# Refining a helical minibinder against the penicillinase repressor

The penicillinase repressor is a bacterial DNA-binding protein that controls the production of β-lactamase. The site considered here is mostly helical, combining exposed aromatic and aliphatic side chains with polar ones, many of them lysines and glutamates.

Target sequence: MANKQVEISMAEWDVMNIIWGKKSVSANEIVVEIQKYKEVSDKTIRTLITRLYKKEIIKRYKSENIYFYSSNIKEDDIKMKTAKTFLNKLYGGDMKSLVLNFAKNEELNNKEIEELRDILNDISKK

Starting binder, 67 residues: SIEEKMERAVAAAFSEYQDQLREAIRRAEEGDEEGKEEAKYLASNGPRIAMRRAIRALLRLLRRLRQ

Here is the predicted structure of the unmutated complex.
Amino acid sequence: MANKQVEISMAEWDVMNIIWGKKSVSANEIVVEIQKYKEVSDKTIRTLITRLYKKEIIKRYKSENIYFYSSNIKEDDIKMKTAKTFLNKLYGGDMKSLVLNFAKNEELNNKEIEELRDILNDISKK
Amino acid sequence: SIEEKMERAVAAAFSEYQDQLREAIRRAEEGDEEGKEEAKYLASNGPRIAMRRAIRALLRLLRRLRQ
Repeated sequence: MANKQVEISMAEWDVMNIIWGKKSVSANEIVVEIQKYKEVSDKTIRTLITRLYKKEIIKRYKSENIYFYSSNIKEDDIKMKTAKTFLNKLYGGDMKSLVLNFAKNEELNNKEIEELRDILNDISKK
Repeated sequence: SIEEKMERAVAAAFSEYQDQLREAIRRAEEGDEEGKEEAKYLASNGPRIAMRRAIRALLRLLRRLRQ
């Protein structure tokens, strides 16, 4: 399994935050912790755990008939890959769409958006 | 390189959001009601908050490089 599949969705980040914070946790513990602050079903959380395991981002071991999960990836490594993915989208064909959607959902004005576009264009020419 | 500086700025912005969320979760585990409400807010608005922080970090970096 190649590391190029080490892309984590924002929903999967919720799971990873619990795992990195507790070293080793069961699926039930992950569900309980996330549901303390997020309205999401048990089934959805368990699906996220399975996806992370299939991506080899987390590993598991069995103790007393219960699976415990731990991280297979350093947090800093996955944060860097997430940052690269974001930048690729910003430089790629979706840059205008990404910036416009952000402006609609945040308080960035048109002037700030144009400034970002101009700066990025200047950098890409060099 | 400039690409590496941009990657680090974005990663740091994402890290700042994740650290804040993780801290709020820890406070919520200890019964802090303000921590619980902050964790709910951060988790429910995560993509928007993280993206805003990343774009602002890039603007700060790029402005410094233009001077």

The binder began with two helices against this surface. Helix 1 ran past target L87, F86, K79 and N17 toward Y37, and helix 2 returned from there past target F102 to I119. All structures and binding effects described here were predicted by computation, and none was measured. In each round, a script made one or two swaps in the parent sequence, meaning the best design so far, and only an improvement replaced that parent.

## Helix 2 and the hydrophobic face

Round 1 tried K36Y, early in binder helix 2, and the calculation disfavored it. The original lysine only grazed the target's own K36, whereas the tyrosine variant could not be placed reliably on the target. So slight a starting contact did not explain the result, and the swap was dropped.

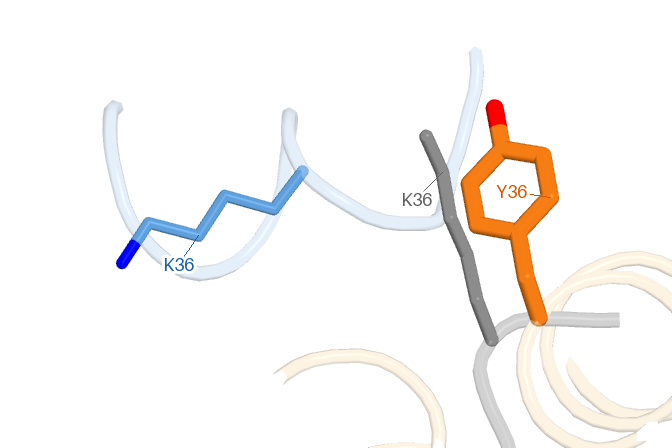
Binder swap K36Y near target K36, with the old side chain in gray, the new one in orange and the target in blue. Here and below, any dashes link polar atoms that lie close in one sampled model; only those that persist from model to model count as bonds in the text.

In round 2, L62F near the end of helix 2 was predicted to strengthen binding. Leucine had touched target I119 and I123, while phenylalanine kept only I119. Binder A54 also lost target F86, and binder R66 lost target I119 and a salt bridge to D122. The broad ring may have suited this hydrophobic surface better, although the contacts alone did not account for the gain. L62F entered the parent sequence.

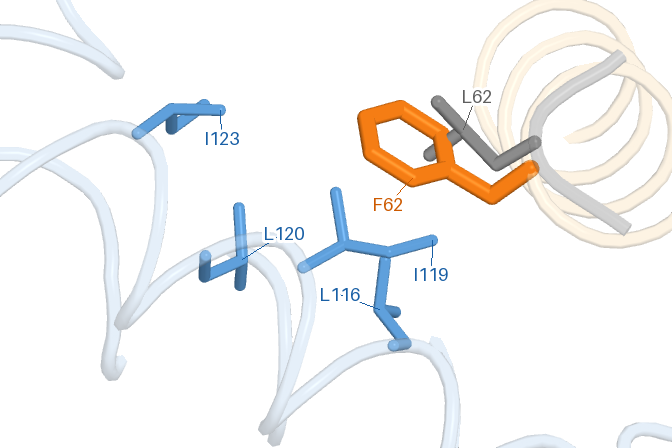
Binder swap L62F with target L116, I119, L120 and I123.

Round 3 placed M51V in the middle of helix 2 and gave a poorer predicted binder. Both side chains lay against target F86 and F102, and binder A54 even regained F86. Valine is short, β-branched and less at home in a helix, so shape may have mattered more than the identity of its partners. Methionine stayed.

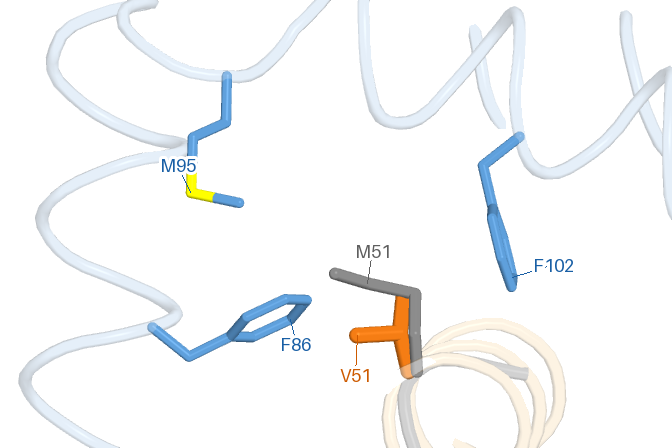
Binder swap M51V with target F86, M95 and F102.

The helix 1 swap A11Q, in round 4, was predicted to be harmful. Alanine had rested against target M80, and with glutamine no dependable complex emerged. A long polar side chain was plausibly hard to accommodate where the helices came close, and the swap was discarded.

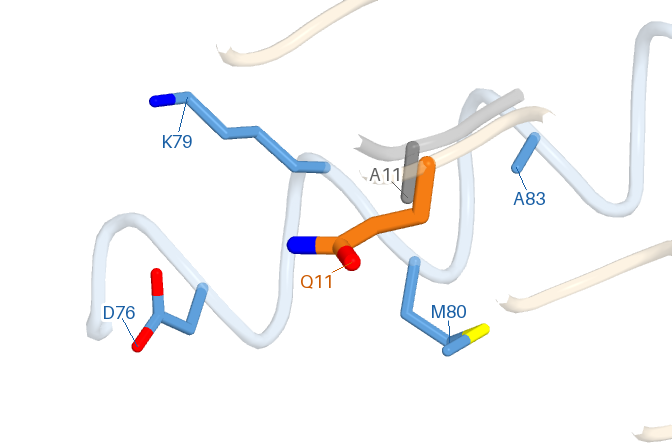
Binder swap A11Q with target D76, K79, M80 and A83.

Round 5 introduced R63Y near the end of helix 2, a change expected to reduce affinity. Arginine had formed a salt bridge with target E115, which neutral tyrosine could not reproduce. The variant's placement was uncertain, so the lost charge pair remained only a likely cause. Arginine was retained.

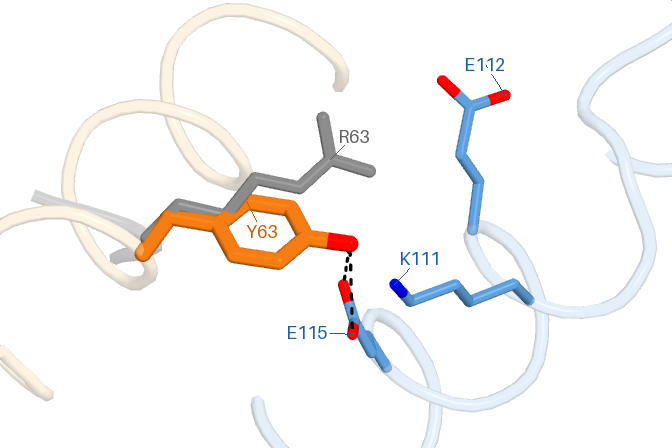
Binder swap R63Y with target K111, E112 and E115.

With M51W in round 6, predicted binding was about unchanged. Tryptophan kept target F86 but exchanged F102 for M95 and L98. Nearby, binder R48 and R52 moved their salt bridges from target E106 to E107, and R48 gained a hydrogen bond to target N101. The interface appeared to absorb the larger ring by trading contacts, and the parent sequence stood.

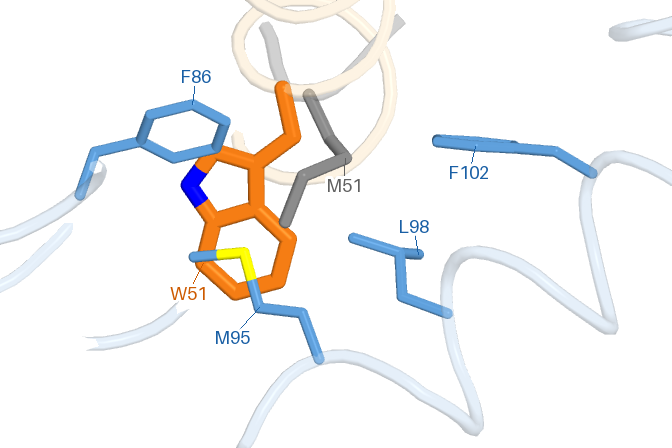
Binder swap M51W with target F86, M95, L98 and F102.

## The central contacts and the rim around target Y37

Round 7 combined F14I and R22I on helix 1, and the pair was disfavored by the calculation. Binder F14 had covered target T82, A83 and F86, while binder R22 had a hydrogen bond to target N17 and a salt bridge to E75. The variant had no trustworthy binding geometry and was rejected. Removing the ring, the charge or both could have been responsible.

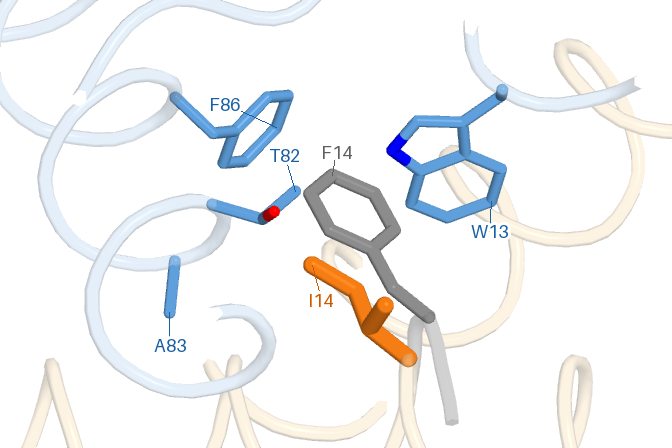
Binder swap F14I with target W13, T82, A83 and F86.

In round 8, the helix 2 swaps A43M and S44N were together expected to enhance affinity. Alanine had reached only target Y37, whereas methionine extended to D14 and K38 as well. Serine had scarcely met target Y37, but asparagine formed a hydrogen bond to its backbone. The longer side chains apparently outweighed the loss of hydrogen bonds from binder Q18 and R22 to target N17. Both swaps were carried forward, their separate contributions unknown.

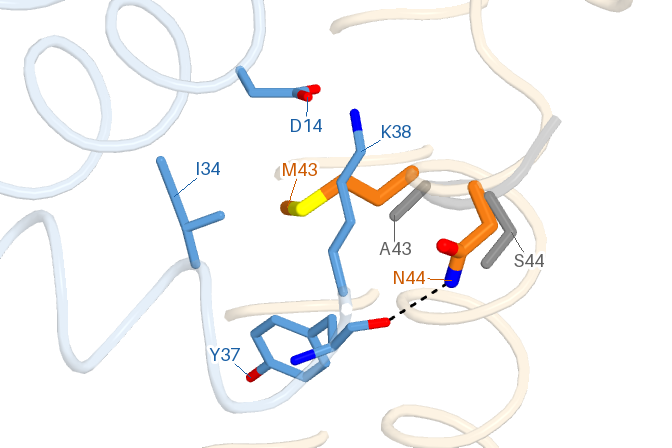
Binder swaps A43M and S44N with target D14, I34, Y37 and K38.

Round 9 paired A39I with I55V on helix 2 and was predicted to weaken binding. Binder position 39 still met target Y37, but binder I25 and A28 lost that ring. At position 55, valine held target L116 while giving up V99 and F102. Binder Q18 gained contacts with target N17 and K79, yet crowding at the rim or thinner hydrophobic packing may have cost more. Neither swap was kept.

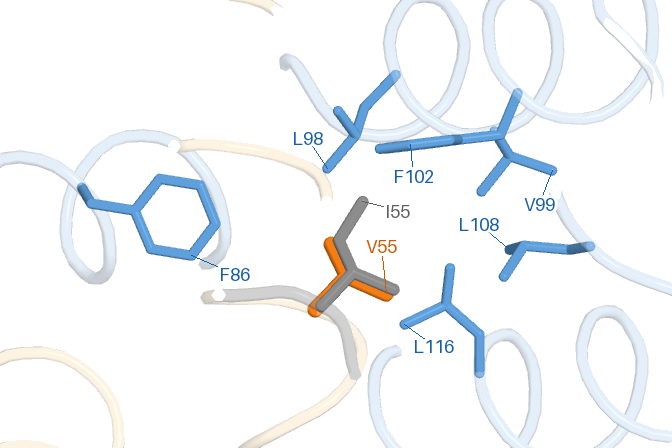
Binder swap I55V with target F86, L98, V99, F102, L108 and L116.

K36R, in round 10, was predicted to be harmless but no improvement. The binder's lysine had brushed target K36 and Y37, and arginine merely brushed Y37. Exchanging one flexible cation for another at this loose edge added no firm contact, and lysine remained.

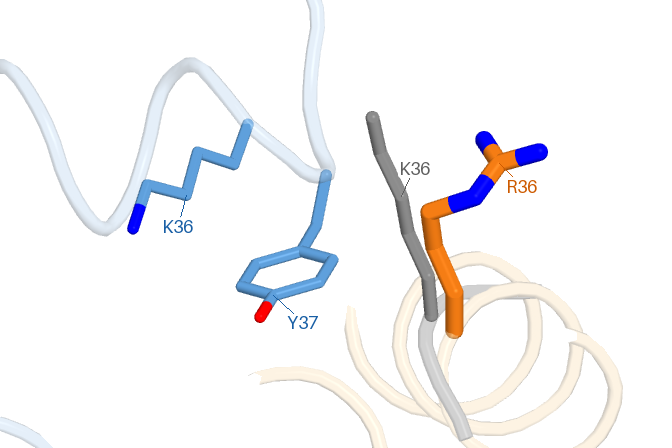
Binder swap K36R with target K36 and Y37.

Round 11 joined K36Y to M51E, leaving expected affinity about the same. Binder Y36 lay against target Y37 and hydrogen-bonded to the backbone of target K36, where lysine had made only glancing contact. Glutamate at binder position 51 kept target F86 but lost F102. A gain at the rim might have offset the cost of a charge beside aromatic rings, but the pair could not establish this and was not adopted.

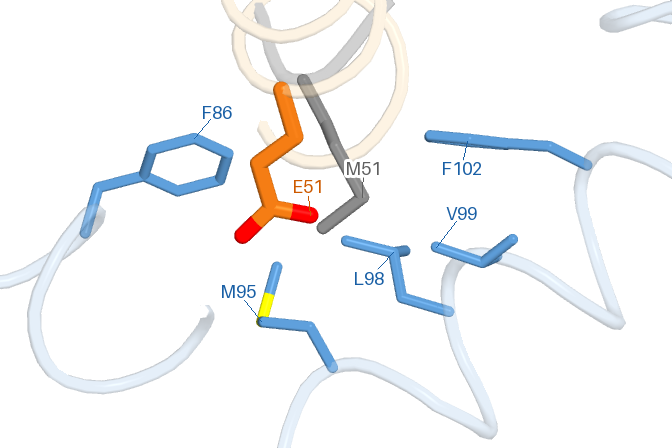
Binder swap M51E with target F86, M95, L98, V99 and F102.

## The polar side chains of helix 1

The charge reversal R22E gave a poorer predicted binder in round 12. Arginine had formed a salt bridge with target E75, despite lying near the positive K79. Glutamate instead put a negative charge beside E75, and farther away binder R63 lost a salt bridge to target E112. Replacing attraction with repulsion was the simplest interpretation, and arginine stayed.

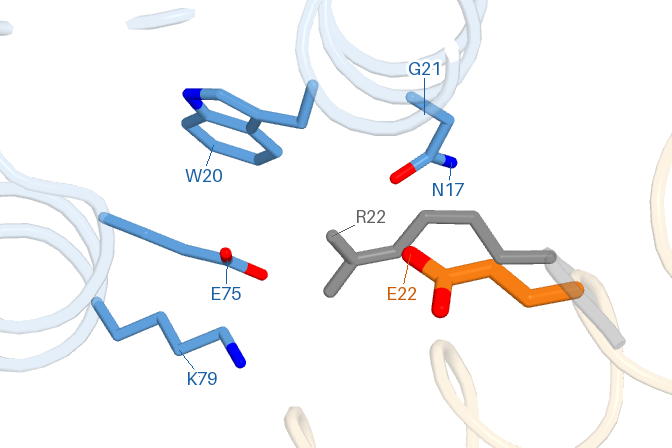
Binder swap R22E with target N17, W20, G21, E75 and K79.

In round 13, E29D on helix 1 and K40T on helix 2 made little difference to predicted binding. Aspartate preserved the salt bridge to target K22 and added one to target K36, but remained near the negative E33. Threonine largely gave up the lysine's packing against target Y37. The effects may have canceled or both been small, and the parent sequence was unchanged.

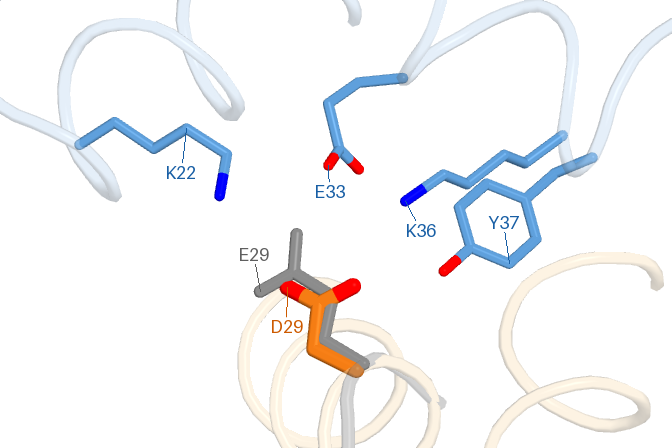
Binder swap E29D with target K22, E33, K36 and Y37.

The calculation was indifferent to E7V, made early in helix 1 in round 14. Valine touched target K84 and L87, as glutamate had, and added M80. This position seemed to need neither the negative charge nor extra hydrophobic contact, and the swap was not carried forward.

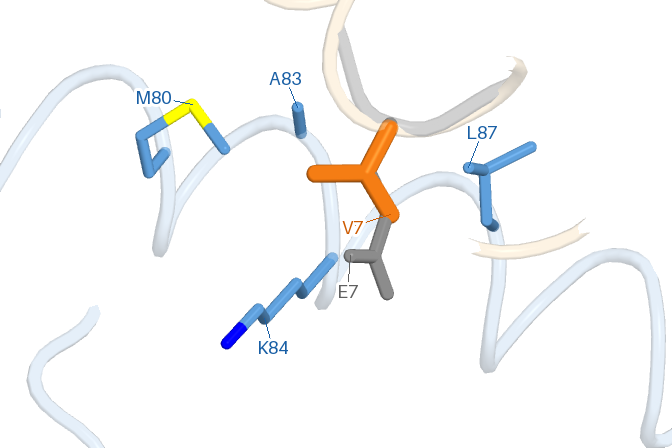
Binder swap E7V with target M80, A83, K84 and L87.

Round 15 shortened a side chain midway along helix 1 with Q18N, which was predicted to be helpful. In the parent sequence, glutamine had packed only against target W13. Asparagine kept W13, added N17 and K79, and hydrogen-bonded to N17, while binder R22 also settled against target N17. One fewer methylene apparently positioned the same amide better among these polar neighbors. Q18N was adopted.

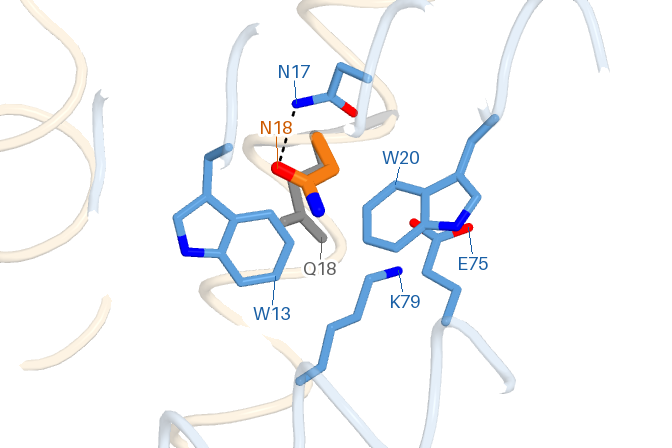
Binder swap Q18N with target W13, N17, W20, E75 and K79.

## Salt bridges and neighboring packing sites

Round 16 combined R22F on helix 1 with R48L on helix 2 and was predicted to weaken binding greatly. Phenylalanine still lay against target N17 and W20, and leucine against F102, but the salt bridges to target E75 and E106 were gone. Binder N18 also lost its hold on target N17. Hydrophobic contact seemed a poor substitute for these polar interactions, although the cost could not be divided between the swaps. Both arginines were retained.

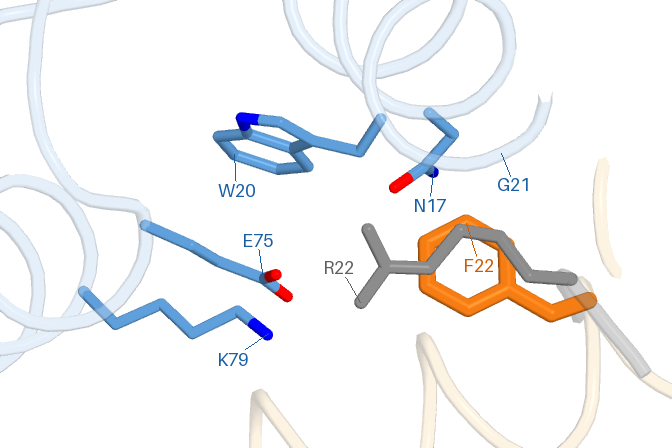
Binder swap R22F with target N17, W20, G21, E75 and K79.

E29N, late in helix 1, was predicted to be neutral in round 17. Glutamate had paired with target K22 while sitting near the like-charged E33. Asparagine removed both the attraction and the repulsion, forming hydrogen bonds to target E33 and K36 instead. The trade appeared even, and glutamate stayed.

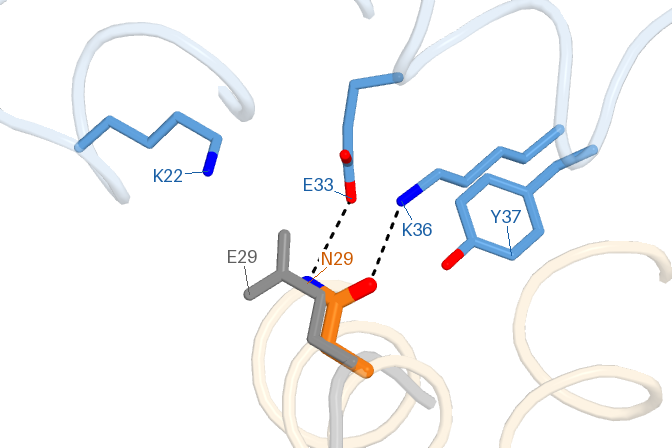
Binder swap E29N with target K22, E33, K36 and Y37.

In round 18, F62M and R63I near the end of helix 2 were expected to reduce affinity. Methionine preserved the ring's contact with target I119, but isoleucine only skimmed E115 and I119, where arginine had formed salt bridges to E112 and E115. Binder R52 also lost target F102, and binder R56 lost its links to target E107 and E112. Lost charge pairing would fit round 5, though F62M may have contributed. Both swaps were dropped.

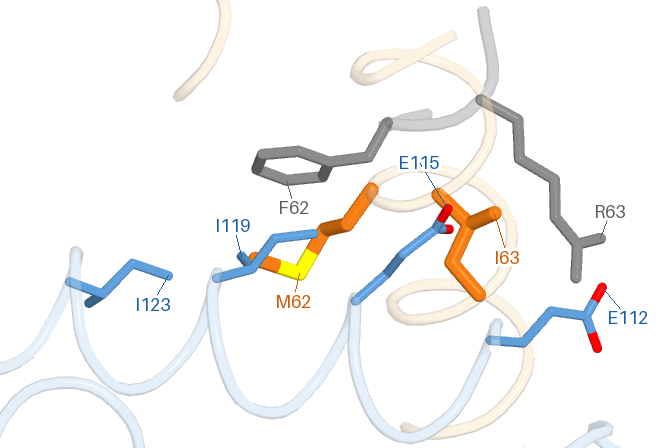
Binder swaps F62M and R63I with target E112, E115, I119 and I123.

Round 19 brought together A11V and K36Y, and the calculation favored the pair. Valine met target K79 and M80, as alanine had, with more nonpolar surface. Tyrosine kept the lysine's contact with target Y37 and added a hydrogen bond to the backbone of target K36. Along helix 1, binder E7 gained target M80, binder F14 gained K79, and binder N18 hydrogen-bonded to E75, suggesting a closer fit. Both swaps were kept, though neither could be credited alone.

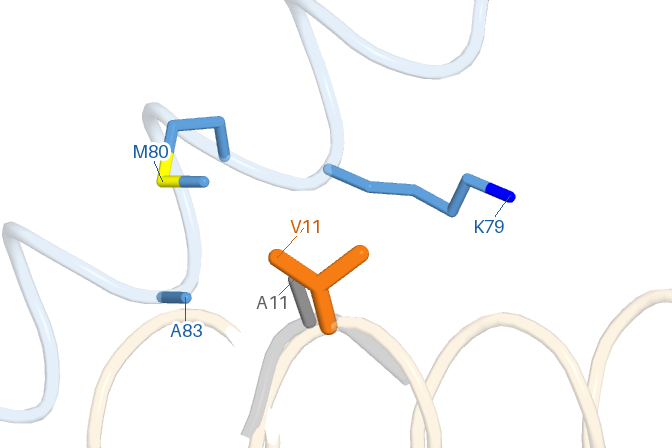
Binder swap A11V with target K79, M80 and A83.

## The interface as a whole

The best design came from round 19 and carried A11V, Q18N, K36Y, A43M, S44N and L62F. It was a far better predicted binder than the starting sequence, and its interface was modeled with confidence.

Final binder: SIEEKMERAVVAAFSEYNDQLREAIRRAEEGDEEGYEEAKYLMNNGPRIAMRRAIRALLRLFRRLRQ

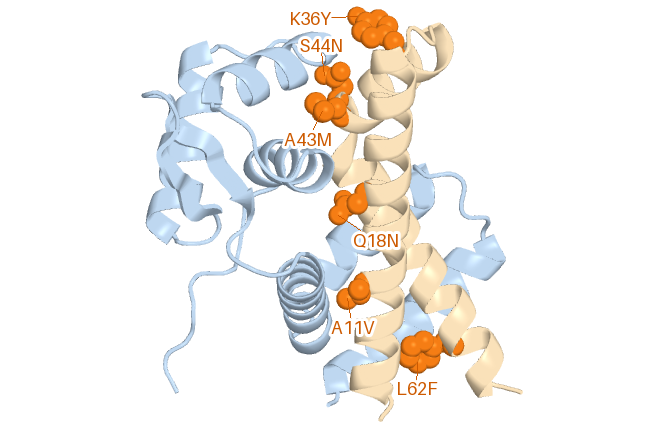
The final complex, with the target in pale blue, the binder in pale orange and side chains that differ from the start as orange spheres.

The predictions favored a hydrophobic face on both binder helices. Binder M6, V10, F14, A54 and L58 covered the target helix bearing A83, F86 and L87, while binder M51, I55, L59 and F62 followed the surface from target F102 to I119. Phenylalanine was preferred to leucine at position 62, and position 51 accepted methionine or tryptophan more readily than valine. Position 11 suited a compact nonpolar residue.

Around that face, the calculations favored a short amide at binder position 18 for target N17, and arginines at 22, 48 and 63 opposite target E75, E106 and the E112/E115 pair. The evidence for R48 came only from a paired swap. Near target Y37, they favored binder M43 with N44, and Y36 in combination with V11, supplying packing and hydrogen bonds to the target backbone. That tyrosine depended on context, having been disfavored alone in the starting design. Binder positions 7 and 29 tolerated the alternatives tried.

The predictions argued against removing or reversing the positive charges that faced the target's glutamates, and against glutamine at binder position 11. They also discouraged shrinking the binder's hydrophobic contacts, most clearly at position 51 and, from paired swaps only, at positions 14 and 55.